Interviewer: What is the target?

Designer: A bacterial 8-oxo-dGTP diphosphatase, an enzyme that breaks down an oxidized nucleotide before it can enter DNA. The binder is an 85-residue minibinder.

Interviewer: The target sequence is: MSSTTNELIQVTCAIIVDNGRILAALRSRQMSQSWKWEFPGGKIDKGETAEECVIREIKEELNILITVSESLTPTIHSYPDKTIELIPFICSIKEGTVTAVEHEKVSWFSLEELKSLNWADADLPVMEEFVKRQVVKV

The starting binder is: QRRRRRRRRRDRYGEEEEVNEEDDRAFLRAYDYLRRTMFRYLREGRFPGALDLFARLEESDLDPEDKRALLEQLANILRFYLAAQ

Backbone model:
Amino acid sequence: MSSTTNELIQVTCAIIVDNGRILAALRSRQMSQSWKWEFPGGKIDKGETAEECVIREIKEELNILITVSESLTPTIHSYPDKTIELIPFICSIKEGTVTAVEHEKVSWFSLEELKSLNWADADLPVMEEFVKRQVVKV
Amino acid sequence: QRRRRRRRRRDRYGEEEEVNEEDDRAFLRAYDYLRRTMFRYLREGRFPGALDLFARLEESDLDPEDKRALLEQLANILRFYLAAQ
Repeated sequence: MSSTTNELIQVTCAIIVDNGRILAALRSRQMSQSWKWEFPGGKIDKGETAEECVIREIKEELNILITVSESLTPTIHSYPDKTIELIPFICSIKEGTVTAVEHEKVSWFSLEELKSLNWADADLPVMEEFVKRQVVKV
Repeated sequence: QRRRRRRRRRDRYGEEEEVNEEDDRAFLRAYDYLRRTMFRYLREGRFPGALDLFARLEESDLDPEDKRALLEQLANILRFYLAAQ
């Protein structure tokens, strides 16, 4: 029956790779999963594809234009008041530069450094799949 | 108006929260320093120094929640390094 109150929310994220470094964003103190690392992204709006969403969100947040090259395995995480599906994309920068503006909570990391970050729950398996794929590429 | 200084920010799930940009920058600066120093100490085999970073952080004047989060990040770096040996 439709008495279920726990809505599935589709969220995209971007693993942005530039010169062998990967961009991650730090969640602030006032957010859920505070002070944990995540890949930037956002909620899919009605009428857009997941790929369109991730491109739009990255332009809005980081003022760069990205190209999506491939997707990774979506993850599903249940929280007390919602269930999310995190849909990850491996991306590169087509235009622009991520400016290290003082108010931005983003940093570039090497592949090795990614594994040392304290990841948000939904992002940890995404990071692990990404790192594994880079190691087995030949 | 230049007021959209990102004090109100939407997280990935579409929920807005008020963001303190100064706190965020301070945390990131402390994190970057501790991360670089911890990896340097570990790479050089300076384990007593690596442990001293925890003690110094614990004694610092940082906001208690920021301090706890930084200790967690530092602990994660140490666990990662030890697992890779």

Where do they meet?

Designer: A binder loop reaches a patch around the target's Val11, Glu38 and Asp123, while two binder helices lie against the target's Trp35 and the stretch around Ser116. All structures and outcomes here come from computation, with nothing measured in an assay.

Interviewer: Do valine 19 to tyrosine and phenylalanine 27 to leucine make a better binder?

Designer: A far poorer one is predicted, so the starting design remains the current lead. Position 19 has no steady contact either way. Leu27, in the first helix, still touches the target's Trp35, but binder Asp24 loses its contact there. The smaller leucine may cover that ring less well, though either change could be responsible.

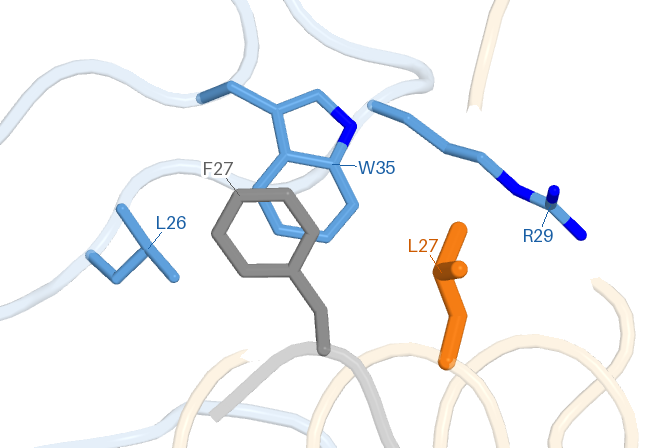
Phenylalanine 27 to leucine near the target's Leu26, Arg29 and Trp35, with the old side chain gray, the new orange and target residues blue. In every panel, a dashed line is a polar contact in that particular model; the discussion ignores those that don't recur across predictions.

Interviewer: Do arginine 12 to tyrosine, tyrosine 13 to asparagine and glutamine 73 to leucine reduce affinity?

Designer: Yes, predicted affinity falls. The binder's loop residue Arg12 forms salt bridges with the target's Glu38 and Asp123, which uncharged tyrosine cannot replace. Asn13 gives up packing on the target's Val11 and Ile84, Leu73 loses a hydrogen bond to the target's Asn118 backbone, and the pose shifts.

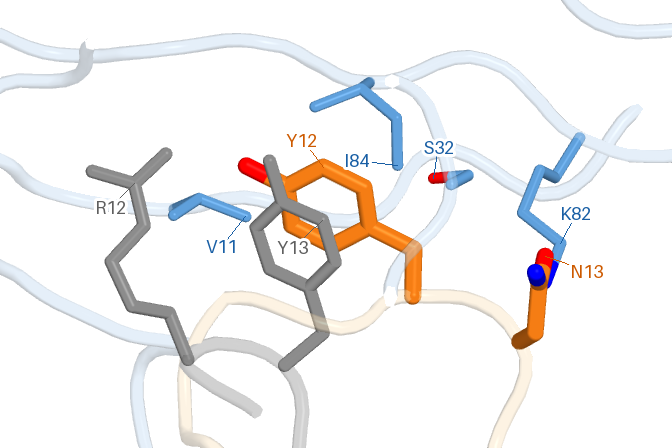
Arginine 12 to tyrosine and tyrosine 13 to asparagine, old binder overlaid on the new pose, near the target's Val11, Lys82 and Ile84.

Interviewer: Are asparagine 76 to alanine and phenylalanine 80 to alanine bad news?

Designer: Good news: predicted binding rises, and this becomes the current lead. In the third helix, Asn76 gives up hydrogen bonds to the target's backbone at Ser116 and Leu117, and Phe80 its packing on Glu112 and Lys115. The alanines rest on the target's Asn118 and Ser116. Small side chains may let the helix settle more comfortably.

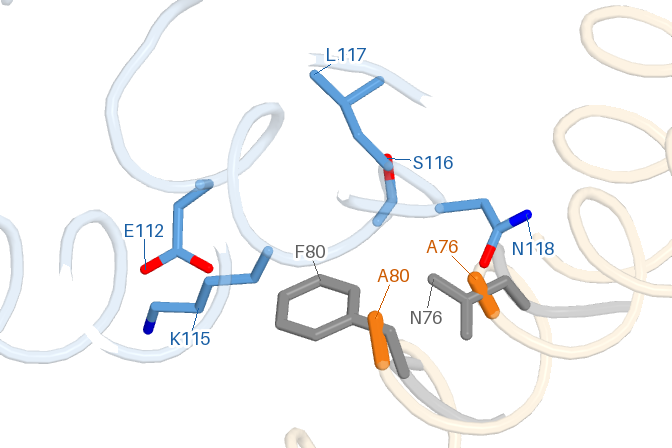
Asparagine 76 and phenylalanine 80 to alanine, beside the target's Lys115, Ser116, Leu117 and Asn118.

Interviewer: With aspartate 11 to glutamate and aspartate 66 to asparagine, is binding tighter or looser?

Designer: Neither, in the prediction, so the lead stays. Glu11 keeps the salt bridge to the target's Arg27. Asn66 trades a salt bridge with the target's Arg29 for a hydrogen bond, while binder Asp63 picks up that charge pairing, perhaps compensating.

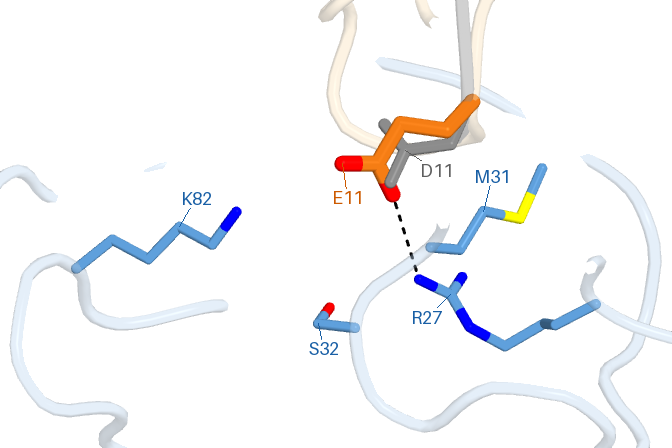
Aspartate 11 to glutamate near the target's Arg27 and Met31.

Interviewer: Do aspartate 24 to asparagine and phenylalanine 27 to methionine enhance binding?

Designer: Predicted binding is unaltered, and neither is kept. Asn24 loses a salt bridge with the target's Arg29 but also removes a negative charge beside its Glu104, possibly an even trade. Met27 packs against the target's Trp35, as phenylalanine does.

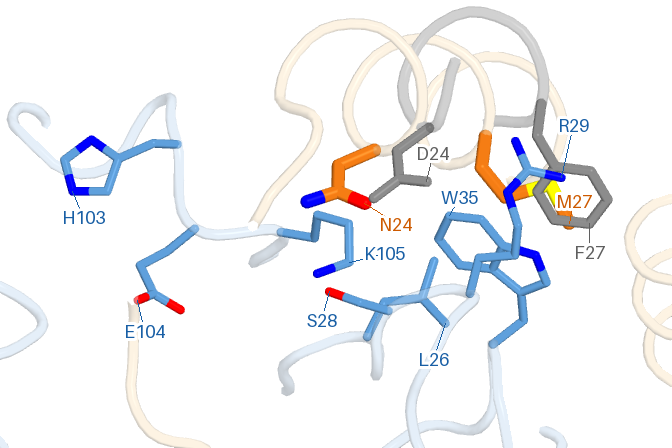
Aspartate 24 to asparagine and phenylalanine 27 to methionine near the target's Arg29, Trp35 and Glu104.

Interviewer: What is the impact of arginine 12 to lysine, arginine 35 to asparagine and isoleucine 77 to phenylalanine?

Designer: Computed binding strength drops sharply, so they are discarded. Lys12 keeps both salt bridges but no longer reaches the target's Leu86. Asn35 makes no steady contact, and Phe77 presses on the target's Ser116 as binder Phe39 loses it. Lysine may fit less fully than arginine, or the added ring may crowd the helices.

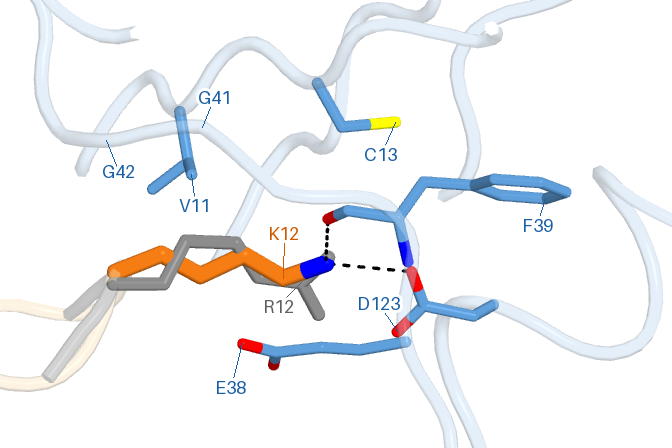
Arginine 12 to lysine near the target's Val11, Glu38 and Asp123.

Interviewer: Do glutamate 17 to valine and aspartate 66 to asparagine improve on the current lead?

Designer: They're predicted to be on par, so it stays. Val17, on the second strand, loses a hydrogen bond to the target's Met31 backbone yet still packs on Gln30 and Met31, which may be enough. Asn66 again hydrogen-bonds to the target's Arg29.

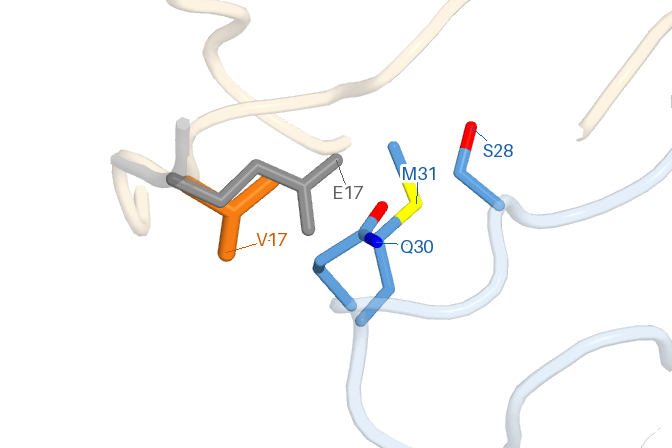
Glutamate 17 to valine beside the target's Gln30 and Met31.

Interviewer: Do tyrosine 13 to leucine and aspartate 24 to glutamate cost affinity?

Designer: Modelled affinity seems steady, and the lead is unchanged. Leu13 keeps the target's Ile84 but lets go of Val11, suggesting the aromatic ring is dispensable. The longer Glu24 pairs with the target's Lys105 instead of Arg29, while binder Asp32 loses that lysine.

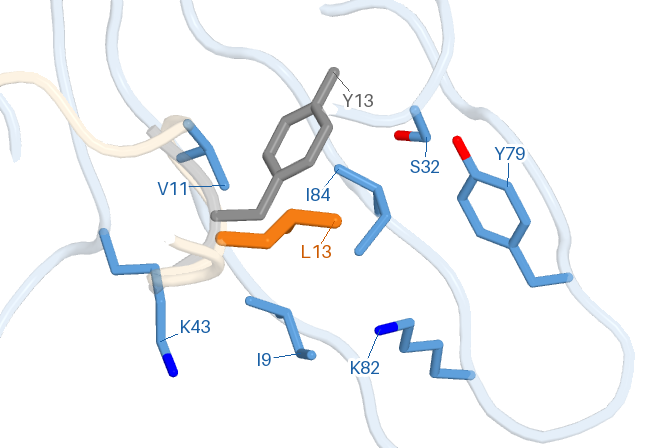
Tyrosine 13 to leucine near the target's Val11 and Ile84.

Interviewer: What's the news on aspartate 11 to glutamate, glutamate 18 to tryptophan and phenylalanine 27 to asparagine?

Designer: Predicted binding suffers badly, so none is kept. Glu11, tolerated earlier, holds its salt bridge, and position 18 only grazes the target's Gln30 either way. Asn27 still touches the target's Trp35, but a small polar amide is a poor partner for that ring. That is my suspicion, though it isn't tested alone.

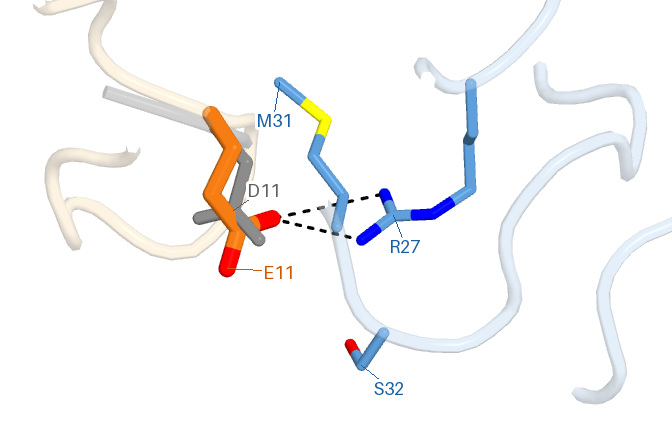
Aspartate 11 to glutamate beside the target's Arg27, Met31 and Ser32.

Interviewer: Do arginine 7 to tyrosine, glycine 14 to tryptophan and glutamate 72 to threonine tighten or loosen binding?

Designer: They loosen it greatly in the model, and are dropped. Thr72 loses a salt bridge to the target's Lys36. Tyr7 and Trp14 have no steady contacts, but the pose shifts and binder Arg12 loses the target's Lys43 and Leu86. Glycine may permit a backbone shape the neighboring loop needs.

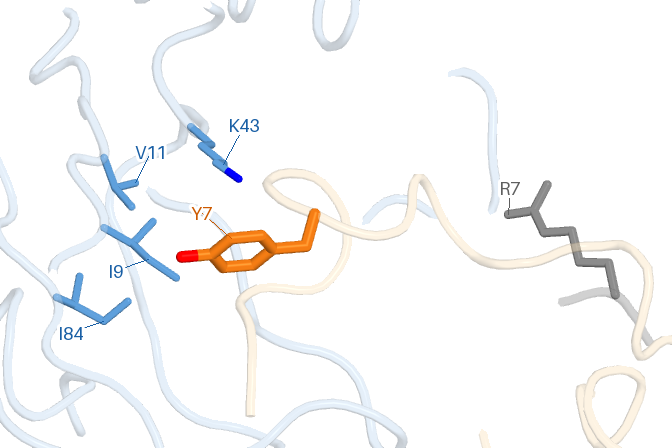
Arginine 7 to tyrosine, old binder overlaid on the new pose, with the target's Ile9, Val11, Lys43 and Ile84.

Interviewer: Is binding enhanced by arginine 4 to leucine and arginine 7 to methionine?

Designer: No difference is predicted, and the lead stays. Position 4 has no steady contact, and Arg7 only brushes the target's Glu102, so there seems little to lose.

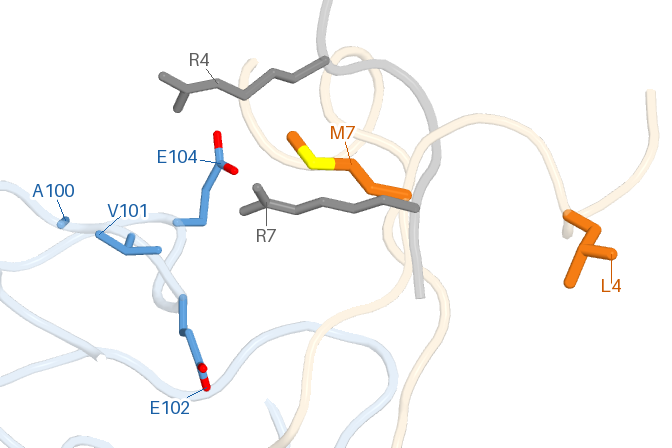
Arginine 4 to leucine and arginine 7 to methionine, with the target's Val101, Glu102 and Glu104.

Interviewer: How do arginine 12 to histidine and glutamine 73 to tyrosine affect binding strength?

Designer: Predicted strength falls steeply, and both are discarded. The model cannot place this variant confidently, so its contacts are unknown. Short, mostly neutral histidine is unlikely to replace arginine between the target's Glu38 and Asp123. The lead's Gln73 also hydrogen-bonds to the target's Trp37, Ser116 and Asn118, so either loss could matter.

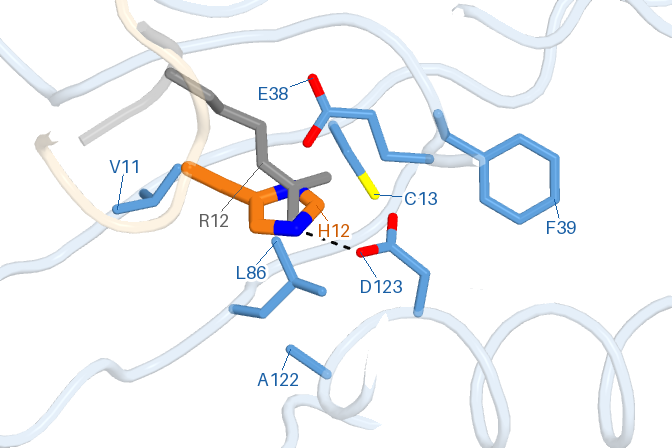
Arginine 12 to histidine, with the target's Glu38, Leu86 and Asp123.

Interviewer: Do arginine 4 to tryptophan, arginine 25 to methionine and alanine 76 to glutamate give a better binder?

Designer: The prediction is a poorer one, so the lead holds. Trp4 makes no steady contact, and Met25 packs on the target's Lys105. Glu76 lies against the target's Ser116 instead of Asn118, with no salt bridge for its charge. That would fit a preference for something small there.

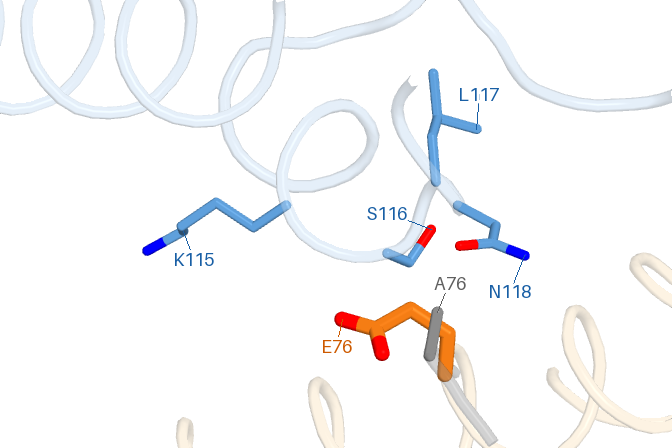
Alanine 76 to glutamate near the target's Ser116 and Asn118.

Interviewer: Does affinity drop with tyrosine 13 to alanine, aspartate 24 to glutamate and glutamate 65 to valine?

Designer: Computed affinity holds level, and the lead stays. Ala13 merely skims the target's Val11 and Ile84, Glu24 keeps its contact with Trp35, and Val65 loses a hydrogen bond to the target's Ser34. None of the lost contacts appears essential.

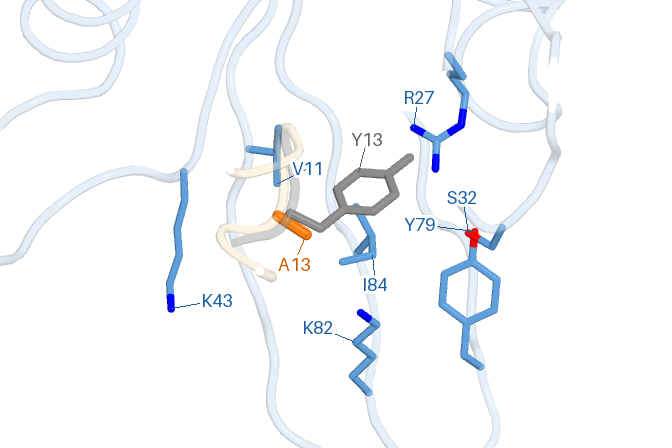
Tyrosine 13 to alanine near the target's Val11, Lys82 and Ile84.

Interviewer: Are phenylalanine 27 to methionine and tyrosine 31 to methionine bad news?

Designer: No, predicted binding rises, making this the current lead. Binder Met27 packs on the target's Trp35. Binder Met31 keeps contact with the target's Leu26 but drops tyrosine's hydrogen bond to Trp37. Flexible, nonpolar side chains may mold to this patch better than two rings. Met27 appeared in a neutral variant earlier, so the pairing may matter.

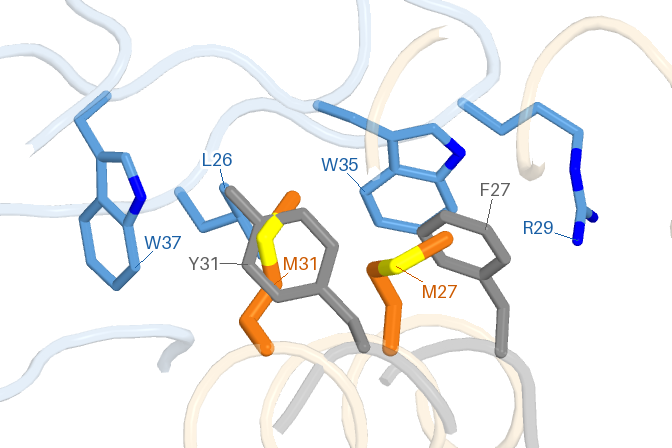
Phenylalanine 27 and tyrosine 31 to methionine near the target's Leu26, Trp35 and Trp37.

Interviewer: Is binding tighter or looser with aspartate 11 to methionine and leucine 28 to tyrosine?

Designer: It's predicted to be about the same, so neither is kept. Met11 loses the salt bridge to the target's Arg27, while Tyr28 leaves the target's Trp37 and spreads across Leu26, Trp35, Glu104 and Lys105. The pose shifts, and gains may offset losses.

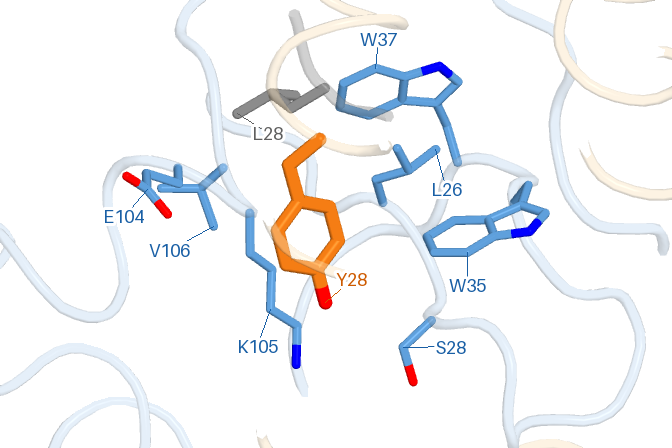
Leucine 28 to tyrosine near the target's Leu26, Trp35, Glu104 and Lys105.

Interviewer: Do methionine 27 to phenylalanine and arginine 56 to glutamate enhance binding?

Designer: They reduce predicted binding, so the methionine stays. Phe27 still packs on the target's Trp35, but binder Leu28 loses the target's Trp37. Position 56 has no steady contact either way. This hints that methionine suits position 27 alongside binder Met31, though the charge reversal could act indirectly.

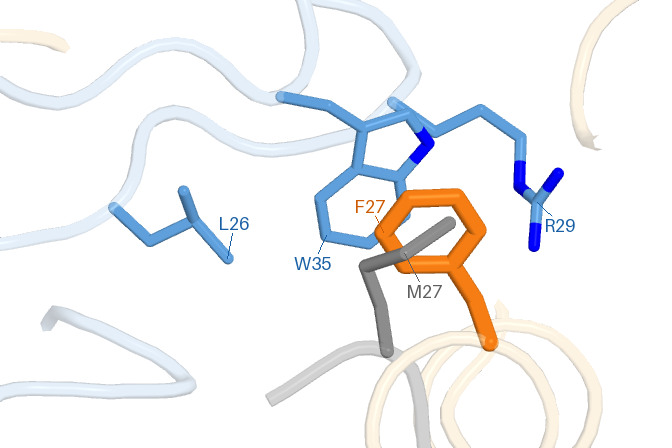
Methionine 27 to phenylalanine near the target's Leu26, Arg29 and Trp35.

Interviewer: What is the impact of glutamate 17 to valine, aspartate 24 to asparagine and glutamate 65 to valine?

Designer: Predicted binding strength increases, and this becomes the current lead. Val17 packs on the target's Met31 as well as Gln30. Asn24 exchanges a salt bridge with the target's Lys105 for hydrogen bonds to Gln30 and Glu104, and touches Trp35. Val65 gives up the bond to the target's Ser34. A neutral amide may sit more easily beside Glu104, but each change appeared in a neutral variant before, so none earns sole credit.

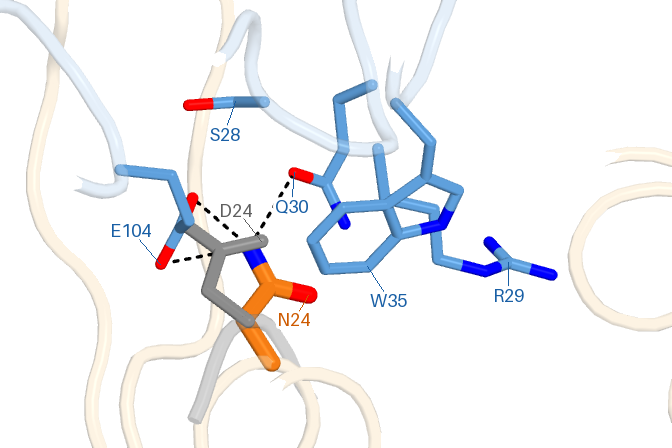
Aspartate 24 to asparagine, old binder overlaid on the new pose, near the target's Gln30, Trp35 and Glu104.

Interviewer: Do arginine 36 to alanine, phenylalanine 47 to methionine and aspartate 66 to asparagine make a better binder?

Designer: The model puts it on par, so the lead stays. Positions 36 and 47 have no steady target contacts. Asn66 hydrogen-bonds to the target's Arg29 and Trp35, again suggesting that its charge is optional.

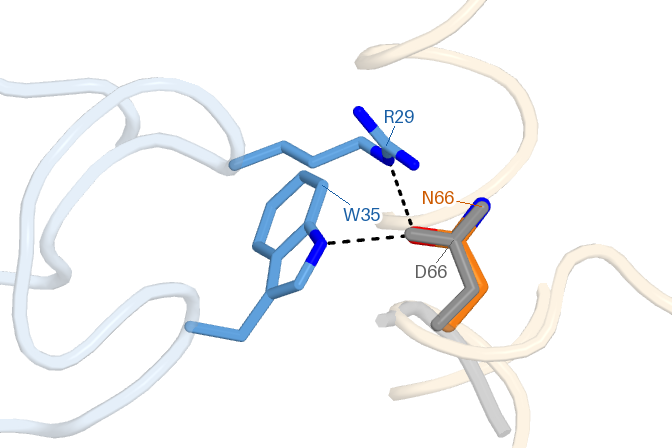
Aspartate 66 to asparagine beside the target's Arg29 and Trp35.

Interviewer: Which design comes out best overall?

Designer: The one carrying Val17, Asn24, Met27, Met31, Val65, Ala76 and Ala80. It is predicted to bind far better than the start, with a confidently modelled interface.

Its sequence is: QRRRRRRRRRDRYGEEVEVNEEDNRAMLRAMDYLRRTMFRYLREGRFPGALDLFARLEESDLDPVDKRALLEQLAAILRAYLAAQ

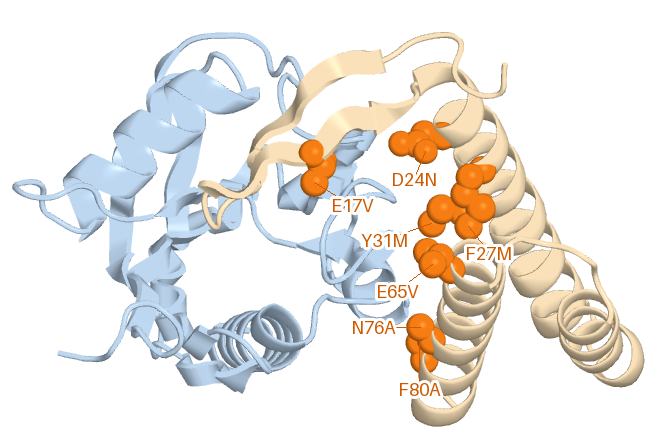
The whole final complex, target pale blue and binder pale orange, with side chains that differ from the start as orange spheres.

Interviewer: So what does this target want from a binder?

Designer: The predictions favor arginine at binder position 12, paired with the target's Glu38 and Asp123. Every variant replacing it fares worse, though always with other changes. They favor flexible, nonpolar methionines at 27 and 31 against the target's Trp35 and Leu26, and small residues at 76 and 80 facing the stretch around its Ser116. At the edges, the best design uses valine at 17 for packing and asparagine at 24 for hydrogen bonds, while 11, 13 and 66 tolerate some variation.

They argue against leucine or asparagine at 27, bulk at 14, glutamate at 76, and leucine or tyrosine at 73. Those cautions are inferences from changes made in groups.